Redesigning an antibody Fv against a bacterial DNA ligase domain

One aspartate sets the tone of this binding site. It sits on a helix with more acids close by in the sequence, so a binder that settles here has to deal with a concentration of negative charge. The target is the adenylation domain of a bacterial NAD-dependent DNA ligase, an enzyme that seals breaks in DNA.

Target sequence: MTLDSFFVETVDQDLKERIKRLRSIMLINSCIYYEMNENVITDHAWQAFADELADIQNKHPDHVKINWFDQYFEGWDGTSGYNLPLRDPWVYGKAEQILRYHKKEMQNAV

The binder is an antibody Fv, made of a heavy chain (VH) and a light chain (VL), with residues numbered sequentially along each chain.

Starting binder: VH: EVQLVQSGAEVKKPGASVKVSCKASGYTFTDRYAYWVRQAPGQGLEWIGEIVIKSGETNFNEKFKSRATLTVDTSTSTAYLELSSLRSEDTAVYYCARGLGYAYWGQGTLVTVSS VL: DIQMTQSPSSLSASVGDRVTITCKASQNILILVAWFQQKPGKAPKGLIYSASILESGVPSRFSGSGSGTDFTLTISSLQPEDFATYYCQQLYDIPFTFGQGTKVEIK

Modelled complex:
């Protein structure tokens, strides 16, 4: 071990979870934008997450088979969100939940 | 490995224009934007703007939008910043950057504006 | 414009010290913060993006954390080559503003 061996395995675990989170961010916010005509994050923020996901997947091709929308993100360069599966029941359901929460946050007046 | 090499220092009078080049070499997968940042002597960093390398679409800090032009020549992998109507306050080192999180920076180009 | 406020403006430290630099955004910017190191007369160098992700080739003694408005860069054991000025930058919305910088000096 050793510490180095353990640390590398932990990073691999964290990396797959990070990819799953980023794919989910891309799917959900693209659905909010294209299917619901709303915005929760800025276009620049969406693109920053897209670029991070594309970079990680390019640098770590051995971590991209995570059984989480794999086929839609194969070779994805971060340029298009409208061709993702925005009507998948999980994606659409989460998008509605997050948009509803966001609107409650915006209604929180004083 | 990505390397960005900028053009040499410039001395200009107020009212002139300057064009700074930034040539990229090496591989980058997520090479979407070329960014421009400046730093006045003894000061912090100031974001000027960005250009989408493939499309030429630009976004600017409003402070520079009327005077700055960003272009890219994809055949030579070179980005350009042109700043017009120069003032003494534009004296700074001008940097280009590329890559995720501004991973790669050019060496900087000093532009001195004095009468 | 989103303002990024760093603290402290400068600090003195010895080799081996743990150094912590903070950056506060004027609004929620999620995790969209990058950190840079700049030595005198040199271009900035990217250290961290998305608040916590180390750039390629950056030593593991550098780490970042935070979300929302409060972000931290930590150097766990300061080395001689780490004496520099450090900047944060928000990447949430244009103009992509920088903090004013934190100078880390040898004690």
């Amino acid at each position: 071990m050793t510490l180095d061996s353990f640390f590398v395995e932990t990073v691999d675990q964290d990396l797959k979870e990070r990819i799953k989170r980023l794919r989910s961010i891309m799917l959900i916010n693209s659905c909010i934008y294209y299917e619901m005509n709303e915005n929760v994050i800025t276009d620049h923020a969406w693109q920053a997450f897209a670029d991070e996901l594309a970079d990680i997947q390019n640098k770590h091709p051995d971590h991209v088979k995570i059984n989480w929308f794999d086929q839609y993100f194969e070779g994805w360069d971060g340029t298009s969100g409208y061709n993702l599966p925005l009507r998948d029941p999980w994606v659409y359901g989460k998008a509605e939940q997050i948009l509803r929460y966001h609107k409650k946050e915006m209604q929180n007046a004083v | 490995e990505v390397q960005l090499v900028q053009s040499g220092a410039e001395v200009k009078k107020p009212g002139a224009s300057v064009k700074v080049s930034c040539k990229a070499s090496g591989y980058t997968f997520t090479d979407r934007y070329a960014y421009w940042v400046r730093q006045a002597p003894g000061q912090g960093l100031e974001w000027i703007g960005e250009i989408v390398i493939k499309s030429g679409e630009t976004n600017f800090n409003e402070k520079f939008k009327s005077r700055a032009t960003l272009t890219v020549d994809t055949s030579t992998s070179t980005a350009y910043l042109e700043l017009s109507s120069l003032r003494s306050e534009d004296t700074a080192v001008y940097y280009c950057a590329r890559g995720l999180g501004y991973a790669y920076w050019g060496q900087g180009t000093l532009v001195t504006v004095s009468s | 414009d989103i303002q990024m406020t760093q603290s402290p403006s400068s600090l003195s430290a010895s080799v081996g010290d743990r150094v912590t630099i903070t950056c506060k955004a004027s609004q929620n910017i999620l995790i969209l913060v990058a950190w840079f190191q700049q030595k005198p007369g040199k271009a900035p160098k990217g250290l961290i993006y998305s608040a916590s992700i180390l750039e390629s080739g950056v030593p593991s003694r550098f780490s970042g954390s935070g979300s929302g408005t409060d972000f931290t860069l930590t150097i766990s054991s300061l080395q001689p080559e780490d004496f520099a000025t450090y900047y944060c930058q928000q990447l949430y919305d244009i103009p992509f503003t920088f903090g004013q910088g934190t100078k880390v000096e040898i004690k």

The aspartate is target D51, and its acidic neighbors are E52 and D55. In the starting model, VH R32 formed a salt bridge with D51, while VH F29 and T30 lay against A54 and nearby residues. VH L100 rested on the three acids. The light chain covered the other side, with VL L30, I31 and L32 against target F49, and VL Y92, I94 and F96 near T42 and H44. Every verdict on binding below comes from a computed judgment of the interface, and the structures are modelled too; nothing here was measured in a lab. Each mutant was compared with the parent sequence, meaning the best design up to that point.

The first mutant carried VH Y27I + VH T30F + VL I31T + VL Y92F. In the parent sequence, VH Y27 had no steady contact with the target, and VH T30 sat against A54 and D55. VL I31 touched F49, and VL Y92 packed against T42 and A45 while its backbone hydrogen-bonded to T42. Where these four edits were made, the binder's predicted affinity slipped badly, and the parent sequence was kept. The model could not settle on a reliable placement for this mutant, so there are no new contacts to explain the drop, and the four edits cannot be told apart.

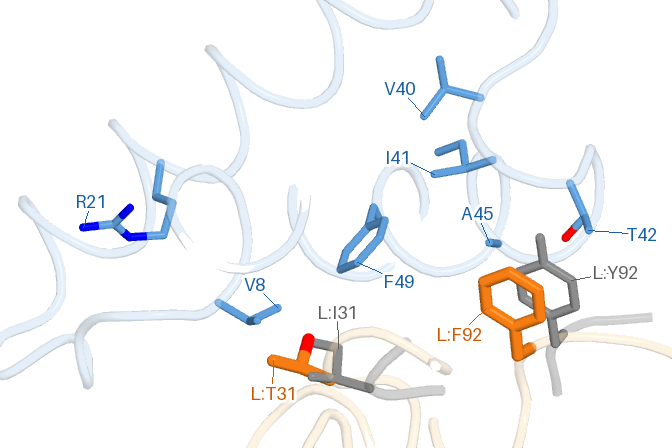
Close-up of VL Y92F and VL I31T, with old side chains in gray, new ones in orange and target residues V8, R21, V40, I41, T42, A45 and F49 in blue. These views use one predicted model apiece and draw its polar contacts as dashes; only those that persist from model to model count as bonds in the text.

Next came VH L100I + VL L30E + VL I31S + VL L91G. VH L100 rested on D51, E52 and D55, VL L30 and I31 both lay against F49, and VL L91 only grazed H44 and A48. In this variant, the interaction with the target was predicted to be strengthened, and all four edits were carried forward. VH I100 kept D51 and D55 but let go of E52. VL E30 still lay against F49, S31 made only slight contact with it, and G91 grazed H44, A45 and A48. These shifts are too small to explain the gain, which belongs to the group as a whole.

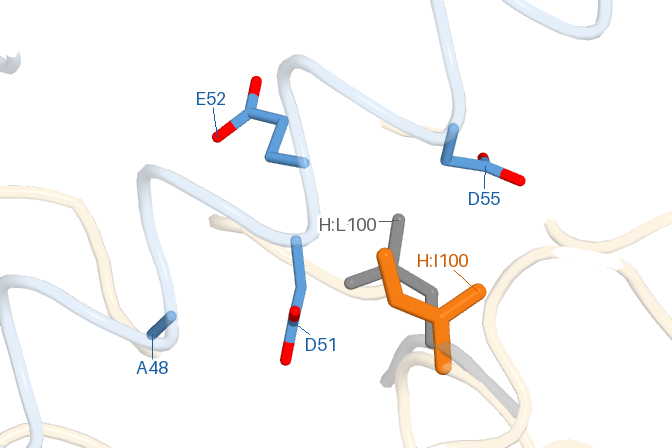
Close-up of VH L100I, with target residues A48, D51, E52 and D55.

The following mutant combined VH F29S + VL E30Y + VL G91N + VL I94T. VH F29 packed against A54, N58 and D77, VL E30 against F49, and VL I94 against H44, while VL G91 made only glancing contacts. Applied to this binder, the set was predicted to be detrimental to binding the target, so the parent sequence stayed. VH S29 lost its steady contacts, and VH R32 lost its hydrogen bond to the backbone of D77. VL Y30 reached I41 as well as F49, T94 stayed on H44, and VH N59 gained a hydrogen bond to H44. One plausible factor is that serine is too small and polar to replace the phenylalanine's greasy surface, though the edits were not separated.

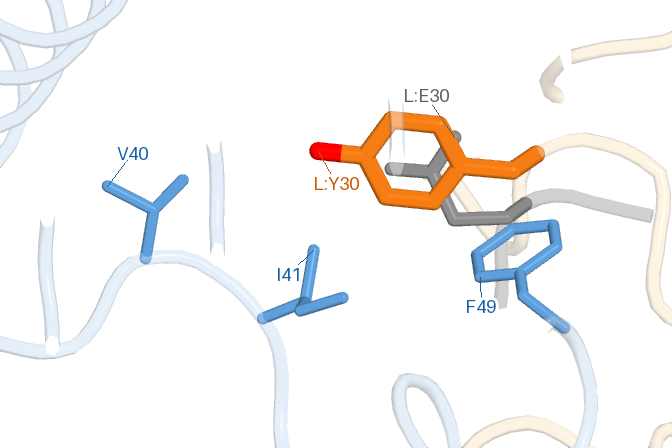
Close-up of VL E30Y, with target residues V40, I41 and F49.

Another mutant took VH F29M + VH T30D + VH R32K + VL Y49F. VH F29 and T30 held their places near A54. VH R32 packed on Q47, paired its charge with D51 and hydrogen-bonded to the backbone of D77. VL Y49 packed on E52 and hydrogen-bonded to D55. For the binder in complex with the target, this was predicted to be a strongly affinity-reducing change, and it was dropped. No dependable pose emerged. T30D would put a negative charge where threonine had sat beside D55, which may have hurt, but the other three edits could share the blame.

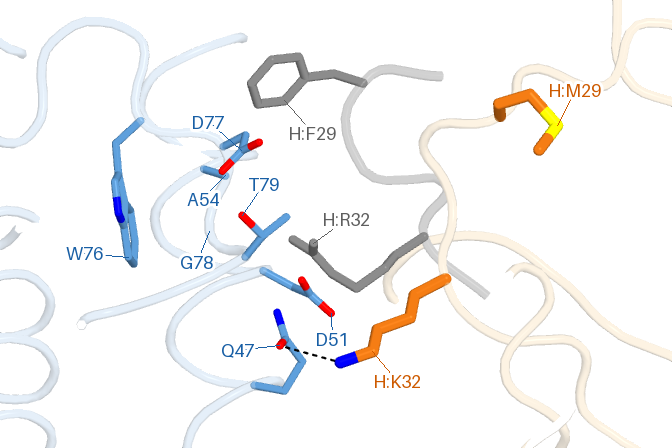
Close-up of VH R32K and VH F29M, with target residues Q47, D51, A54, W76, D77, G78 and T79.

A smaller set followed, VH F29I + VH R32T, at two positions already described: F29 against A54, N58 and D77, and R32 on Q47, D51 and the D77 backbone. Where these edits were made, predicted affinity slipped by a wide margin, and the parent sequence held. VH I29 had no steady contact left, and T32 only brushed D51. Threonine carries no positive charge to pair with D51, which probably contributed, although F29I changed at the same time.

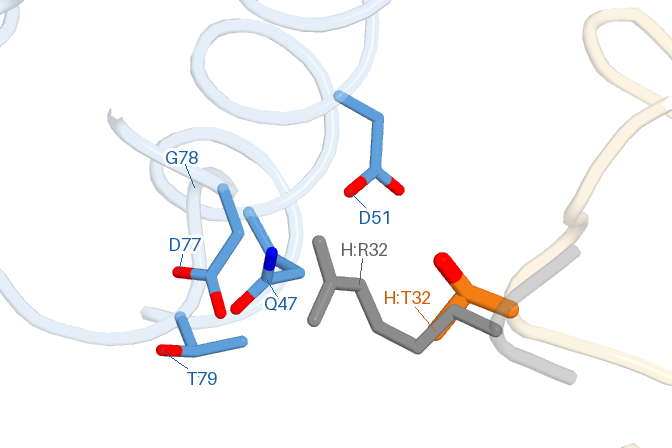
Close-up of VH R32T, with target residues Q47, D51, D77, G78 and T79.

The next mutant had VH I100P + VL I53S + VL Y92W + VL I94S. VH I100 sat on D51 and D55, VL I53 on R18 and E52, and VL I94 on H44. VL Y92 packed on T42 and A45, with its backbone hydrogen-bonded to both. In this variant, the interaction with the target was predicted to be greatly weakened, and none of the edits was kept. The model again gave no trustworthy placement. Swapping two isoleucines for serines removes greasy surface, a possible cost, but the edits cannot be ranked against one another.

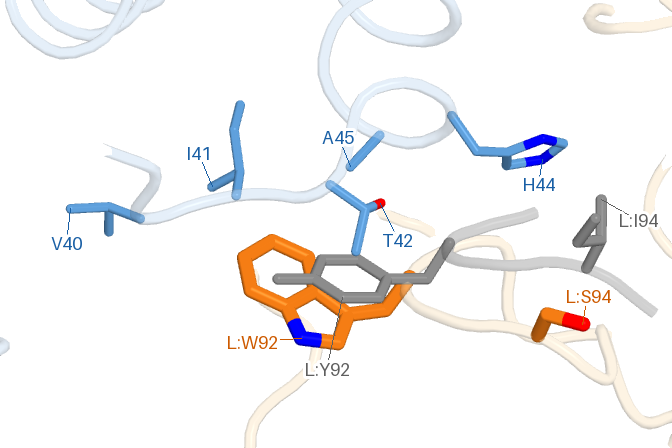
Close-up of VL Y92W and VL I94S, with target residues V40, I41, T42, H44 and A45.

A single edit came next, VL D93L. The aspartate packed against T42. Applied to this binder, the edit was predicted to be detrimental to binding the target, and D93 stayed. The leucine made only faint contact with T42. A likely reason is that a greasy side chain suits a polar threonine less well than a polar one does.

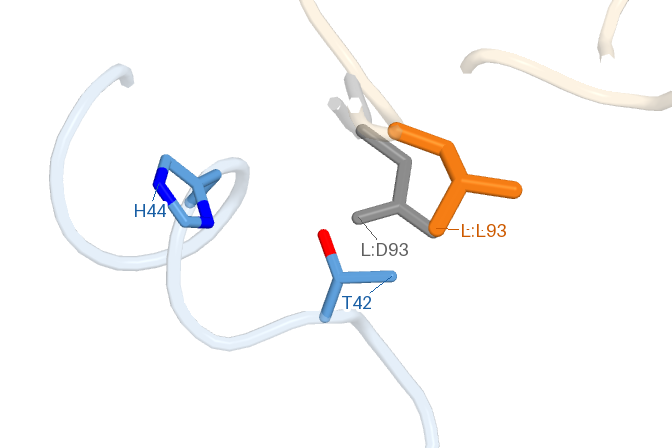
Close-up of VL D93L, with target residues T42 and H44.

Another single edit, VL S52G, removed a side chain that hydrogen-bonded to R18. For the binder in complex with the target, this was predicted to be an affinity-neutral change, and the parent sequence kept its serine. The glycine had no steady contact with the target, so that one hydrogen bond seems to have contributed little.

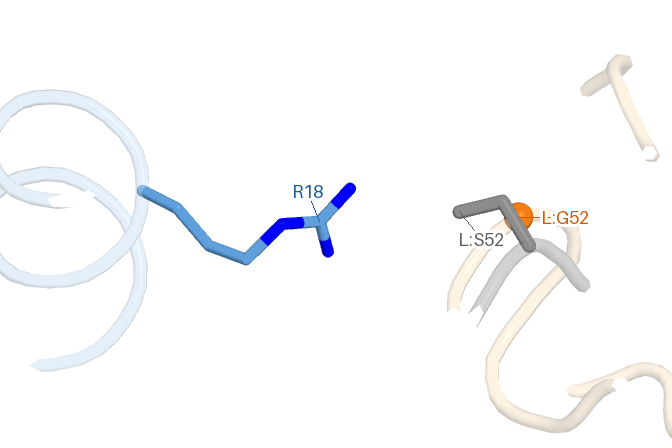
Close-up of VL S52G, with target residue R18.

The same glycine returned in VH F29Y + VH R32Y + VL S52G + VL G91F. VH F29 and R32 still held A54, N58, D77, Q47 and D51 between them, VL S52 bonded to R18, and VL G91 made slight contacts with H44, A45 and A48. Where these edits were made, predicted affinity slipped steeply, and the parent sequence was retained. The mutant had no reliable pose. Tyrosine, like threonine before it, lacks the charge that arginine offers D51, which may be part of the story. S52G had looked neutral by itself, so it is a less likely culprit.

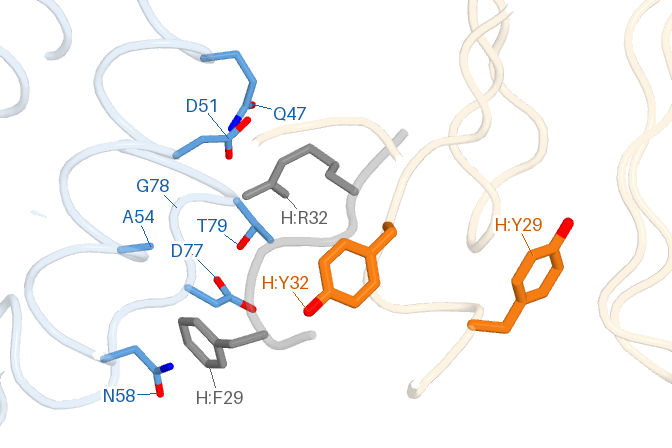
Close-up of VH R32Y and VH F29Y, laid onto the earlier design's pose, with target residues Q47, D51, A54, N58, D77, G78 and T79.

VH D31H + VH Y102F changed two residues that had no steady contact with the target. In this variant, the interaction with the target was predicted to be strengthened, and both edits joined the parent sequence. Neither new side chain touched the target either. Elsewhere, VH E50 gained a hydrogen bond to H44, while VH F29 lost its contacts with A54, N58 and D77. The contacts do not explain the gain, and the two edits were not tested apart.

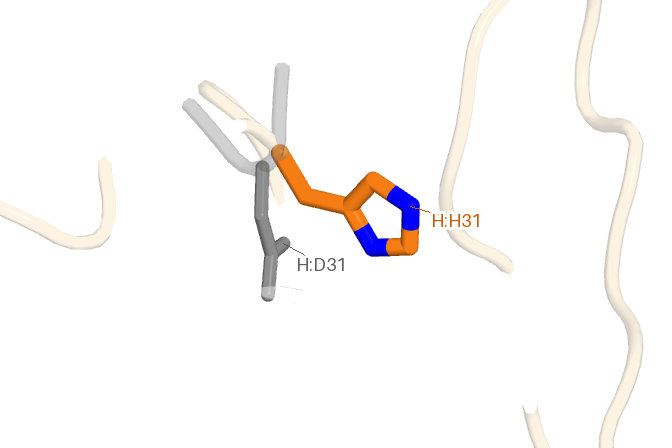
Close-up of VH D31H, with no target residue close enough to be drawn.

VL S50D replaced a serine modelled in the starting design with a hydrogen bond to E52. Applied to this binder, the edit was predicted to be beneficial for binding the target, and it was carried forward. The new aspartate formed a salt bridge with R21, and this pairing of opposite charges is the likely source of the gain. It also packed on E52, a neighbor of like charge and so a probable small cost. VL S31 gained a hydrogen bond to R21 and VL I53 packed on R18, while VH E50 lost its bond to H44.

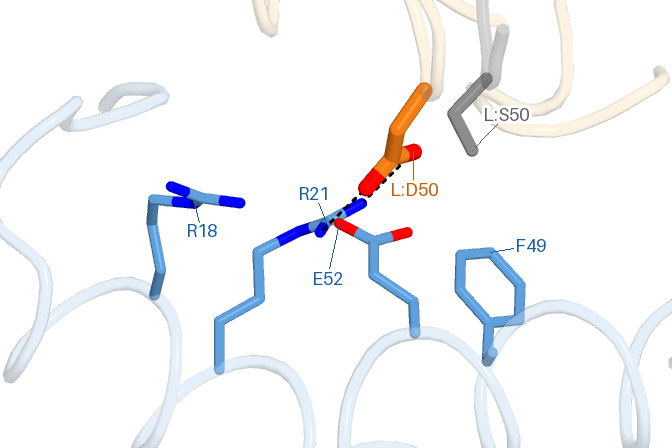
Close-up of VL S50D, with target residues R18, R21, F49 and E52.

VL E30Y was then tried alone. In the updated parent sequence, E30 packed on T2 and L3, and its side chain hydrogen-bonded to the backbone of L3. For the binder in complex with the target, this was predicted to be an affinity-reducing change, and E30 stayed. The tyrosine moved to I41 and gave up the contacts with T2 and L3, including the hydrogen bond, which probably accounts for the loss. VH F29 regained N58, and VH T30 gained contact with D55, but that did not make up for it.

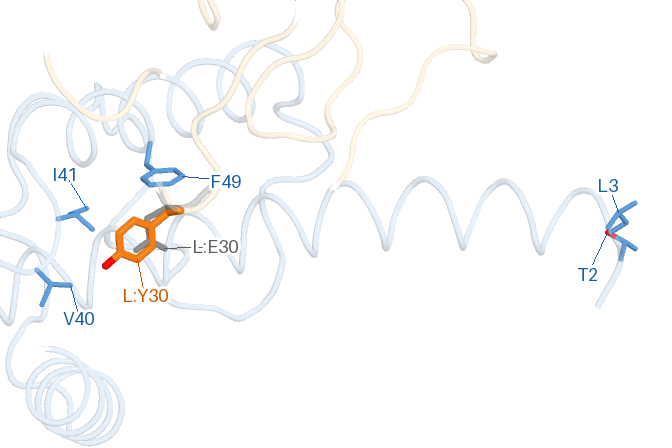
Close-up of VL E30Y, with target residues T2, L3, V40, I41 and F49.

VH Y27N + VH I100S paired a residue that had no steady contact with one that sat on D51 and D55. Where these edits were made, predicted affinity was preserved, and the parent sequence was left unchanged. N27 grazed N58, and S100 only skimmed D51 and E52. VH T30 gained a hydrogen bond to D55 and VH E50 one to H44, and these may have offset the thinner contact at position 100.

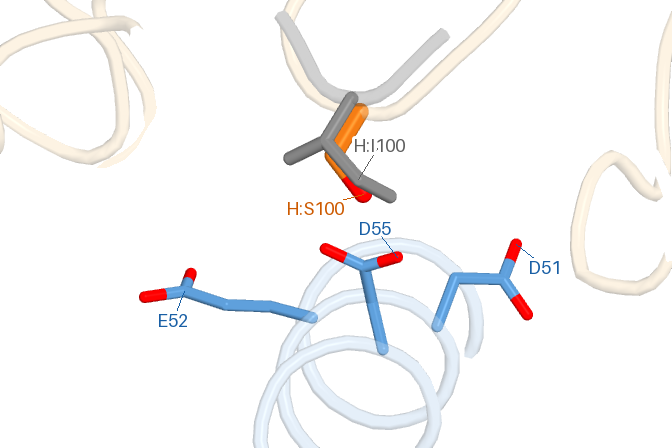
Close-up of VH I100S, with target residues D51, E52 and D55.

VH I100Y changed that same isoleucine, which rested on D51 and D55. In this variant, the interaction with the target was predicted to be greatly weakened, and I100 stayed. On paper the tyrosine did more, packing on A48, D51 and E52 and hydrogen-bonding to E52, and VL D50 gained a salt bridge with R18. But VH R32 lost its bond to the D77 backbone, and VH Y33 lost Q47. The bulky ring may have disturbed these neighbors.

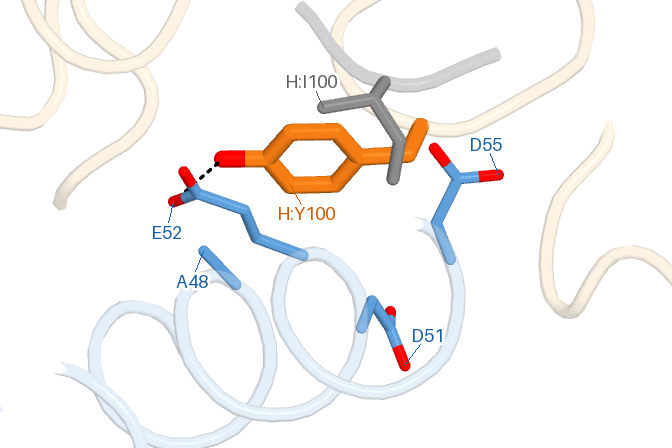
Close-up of VH I100Y, with target residues A48, D51, E52 and D55.

VL S31Q replaced the serine that hydrogen-bonded to R21. Applied to this binder, the edit was predicted to be strongly detrimental to binding the target, and S31 was kept. The model found no dependable pose, so no contacts explain the result. Glutamine is longer than serine, and the extra length may not have fitted.

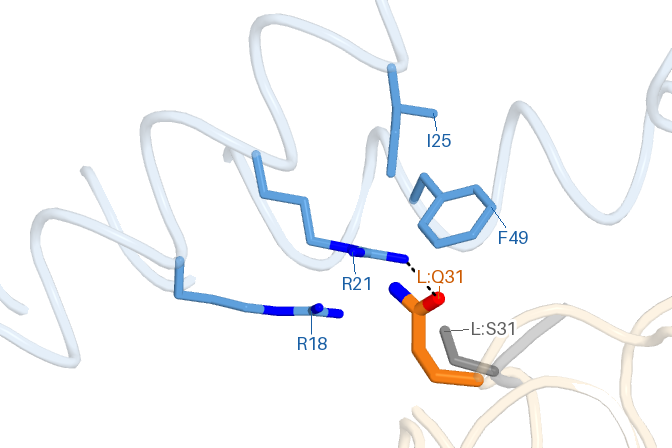
Close-up of VL S31Q, with target residues R18, R21, I25 and F49.

That closed the series, and the best design was the parent sequence that gained VL S50D. It differs from the start by VH D31H + VH L100I + VH Y102F + VL L30E + VL I31S + VL S50D + VL L91G, and its predicted binding is far better than the starting binder's.

Final binder: VH: EVQLVQSGAEVKKPGASVKVSCKASGYTFTHRYAYWVRQAPGQGLEWIGEIVIKSGETNFNEKFKSRATLTVDTSTSTAYLELSSLRSEDTAVYYCARGIGFAYWGQGTLVTVSS VL: DIQMTQSPSSLSASVGDRVTITCKASQNIESLVAWFQQKPGKAPKGLIYDASILESGVPSRFSGSGSGTDFTLTISSLQPEDFATYYCQQGYDIPFTFGQGTKVEIK

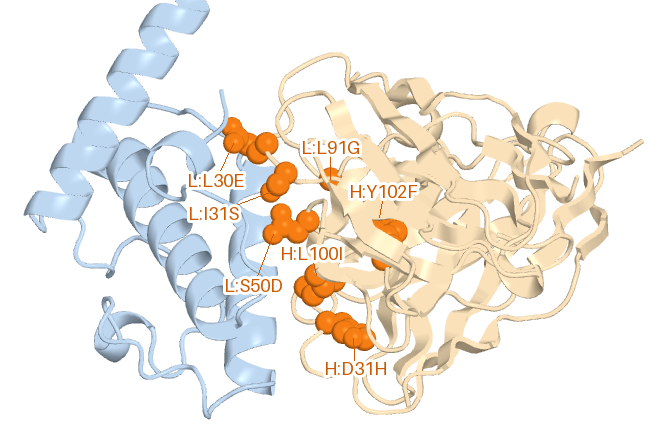
The whole final complex, with the target in pale blue, the binder in pale orange and the side chains that differ from the start shown as orange spheres.

For this target, the predictions favor a binder that answers charge with charge. On the heavy chain, R32 pairs with target D51 and hydrogen-bonds to the backbones of D77 and G78. Lysine, threonine and tyrosine there all came with large predicted losses, though always alongside other edits, so keeping arginine is a sensible default rather than a proven rule. On the light chain, an acid at position 50 to meet target R21 has the clearest support, because S50D was tested alone.

VH position 100 favors a modest side chain over the acids. Isoleucine sits in the best design and serine was tolerated alongside Y27N, while tyrosine alone was costly despite its extra contacts. VL position 30 favors glutamate, which reaches the backbone of target L3, over tyrosine. VL position 31 favors small serine over longer glutamine, and VL position 93 favors aspartate over leucine beside T42. VL S52 appears free to change, at least to glycine.

Other positions are less certain. VL Y92, I94 and I53 cover T42, H44 and R18 in the final model, and the sets that altered them did worse, but never in isolation. VH F29 is murkier still: every set that changed it lost ground, yet the best design does without its earlier contacts. The main things to avoid are giving up the positive charge facing D51, crowding VH position 100 with a large ring, and taking a longer list of contacts as proof of better binding.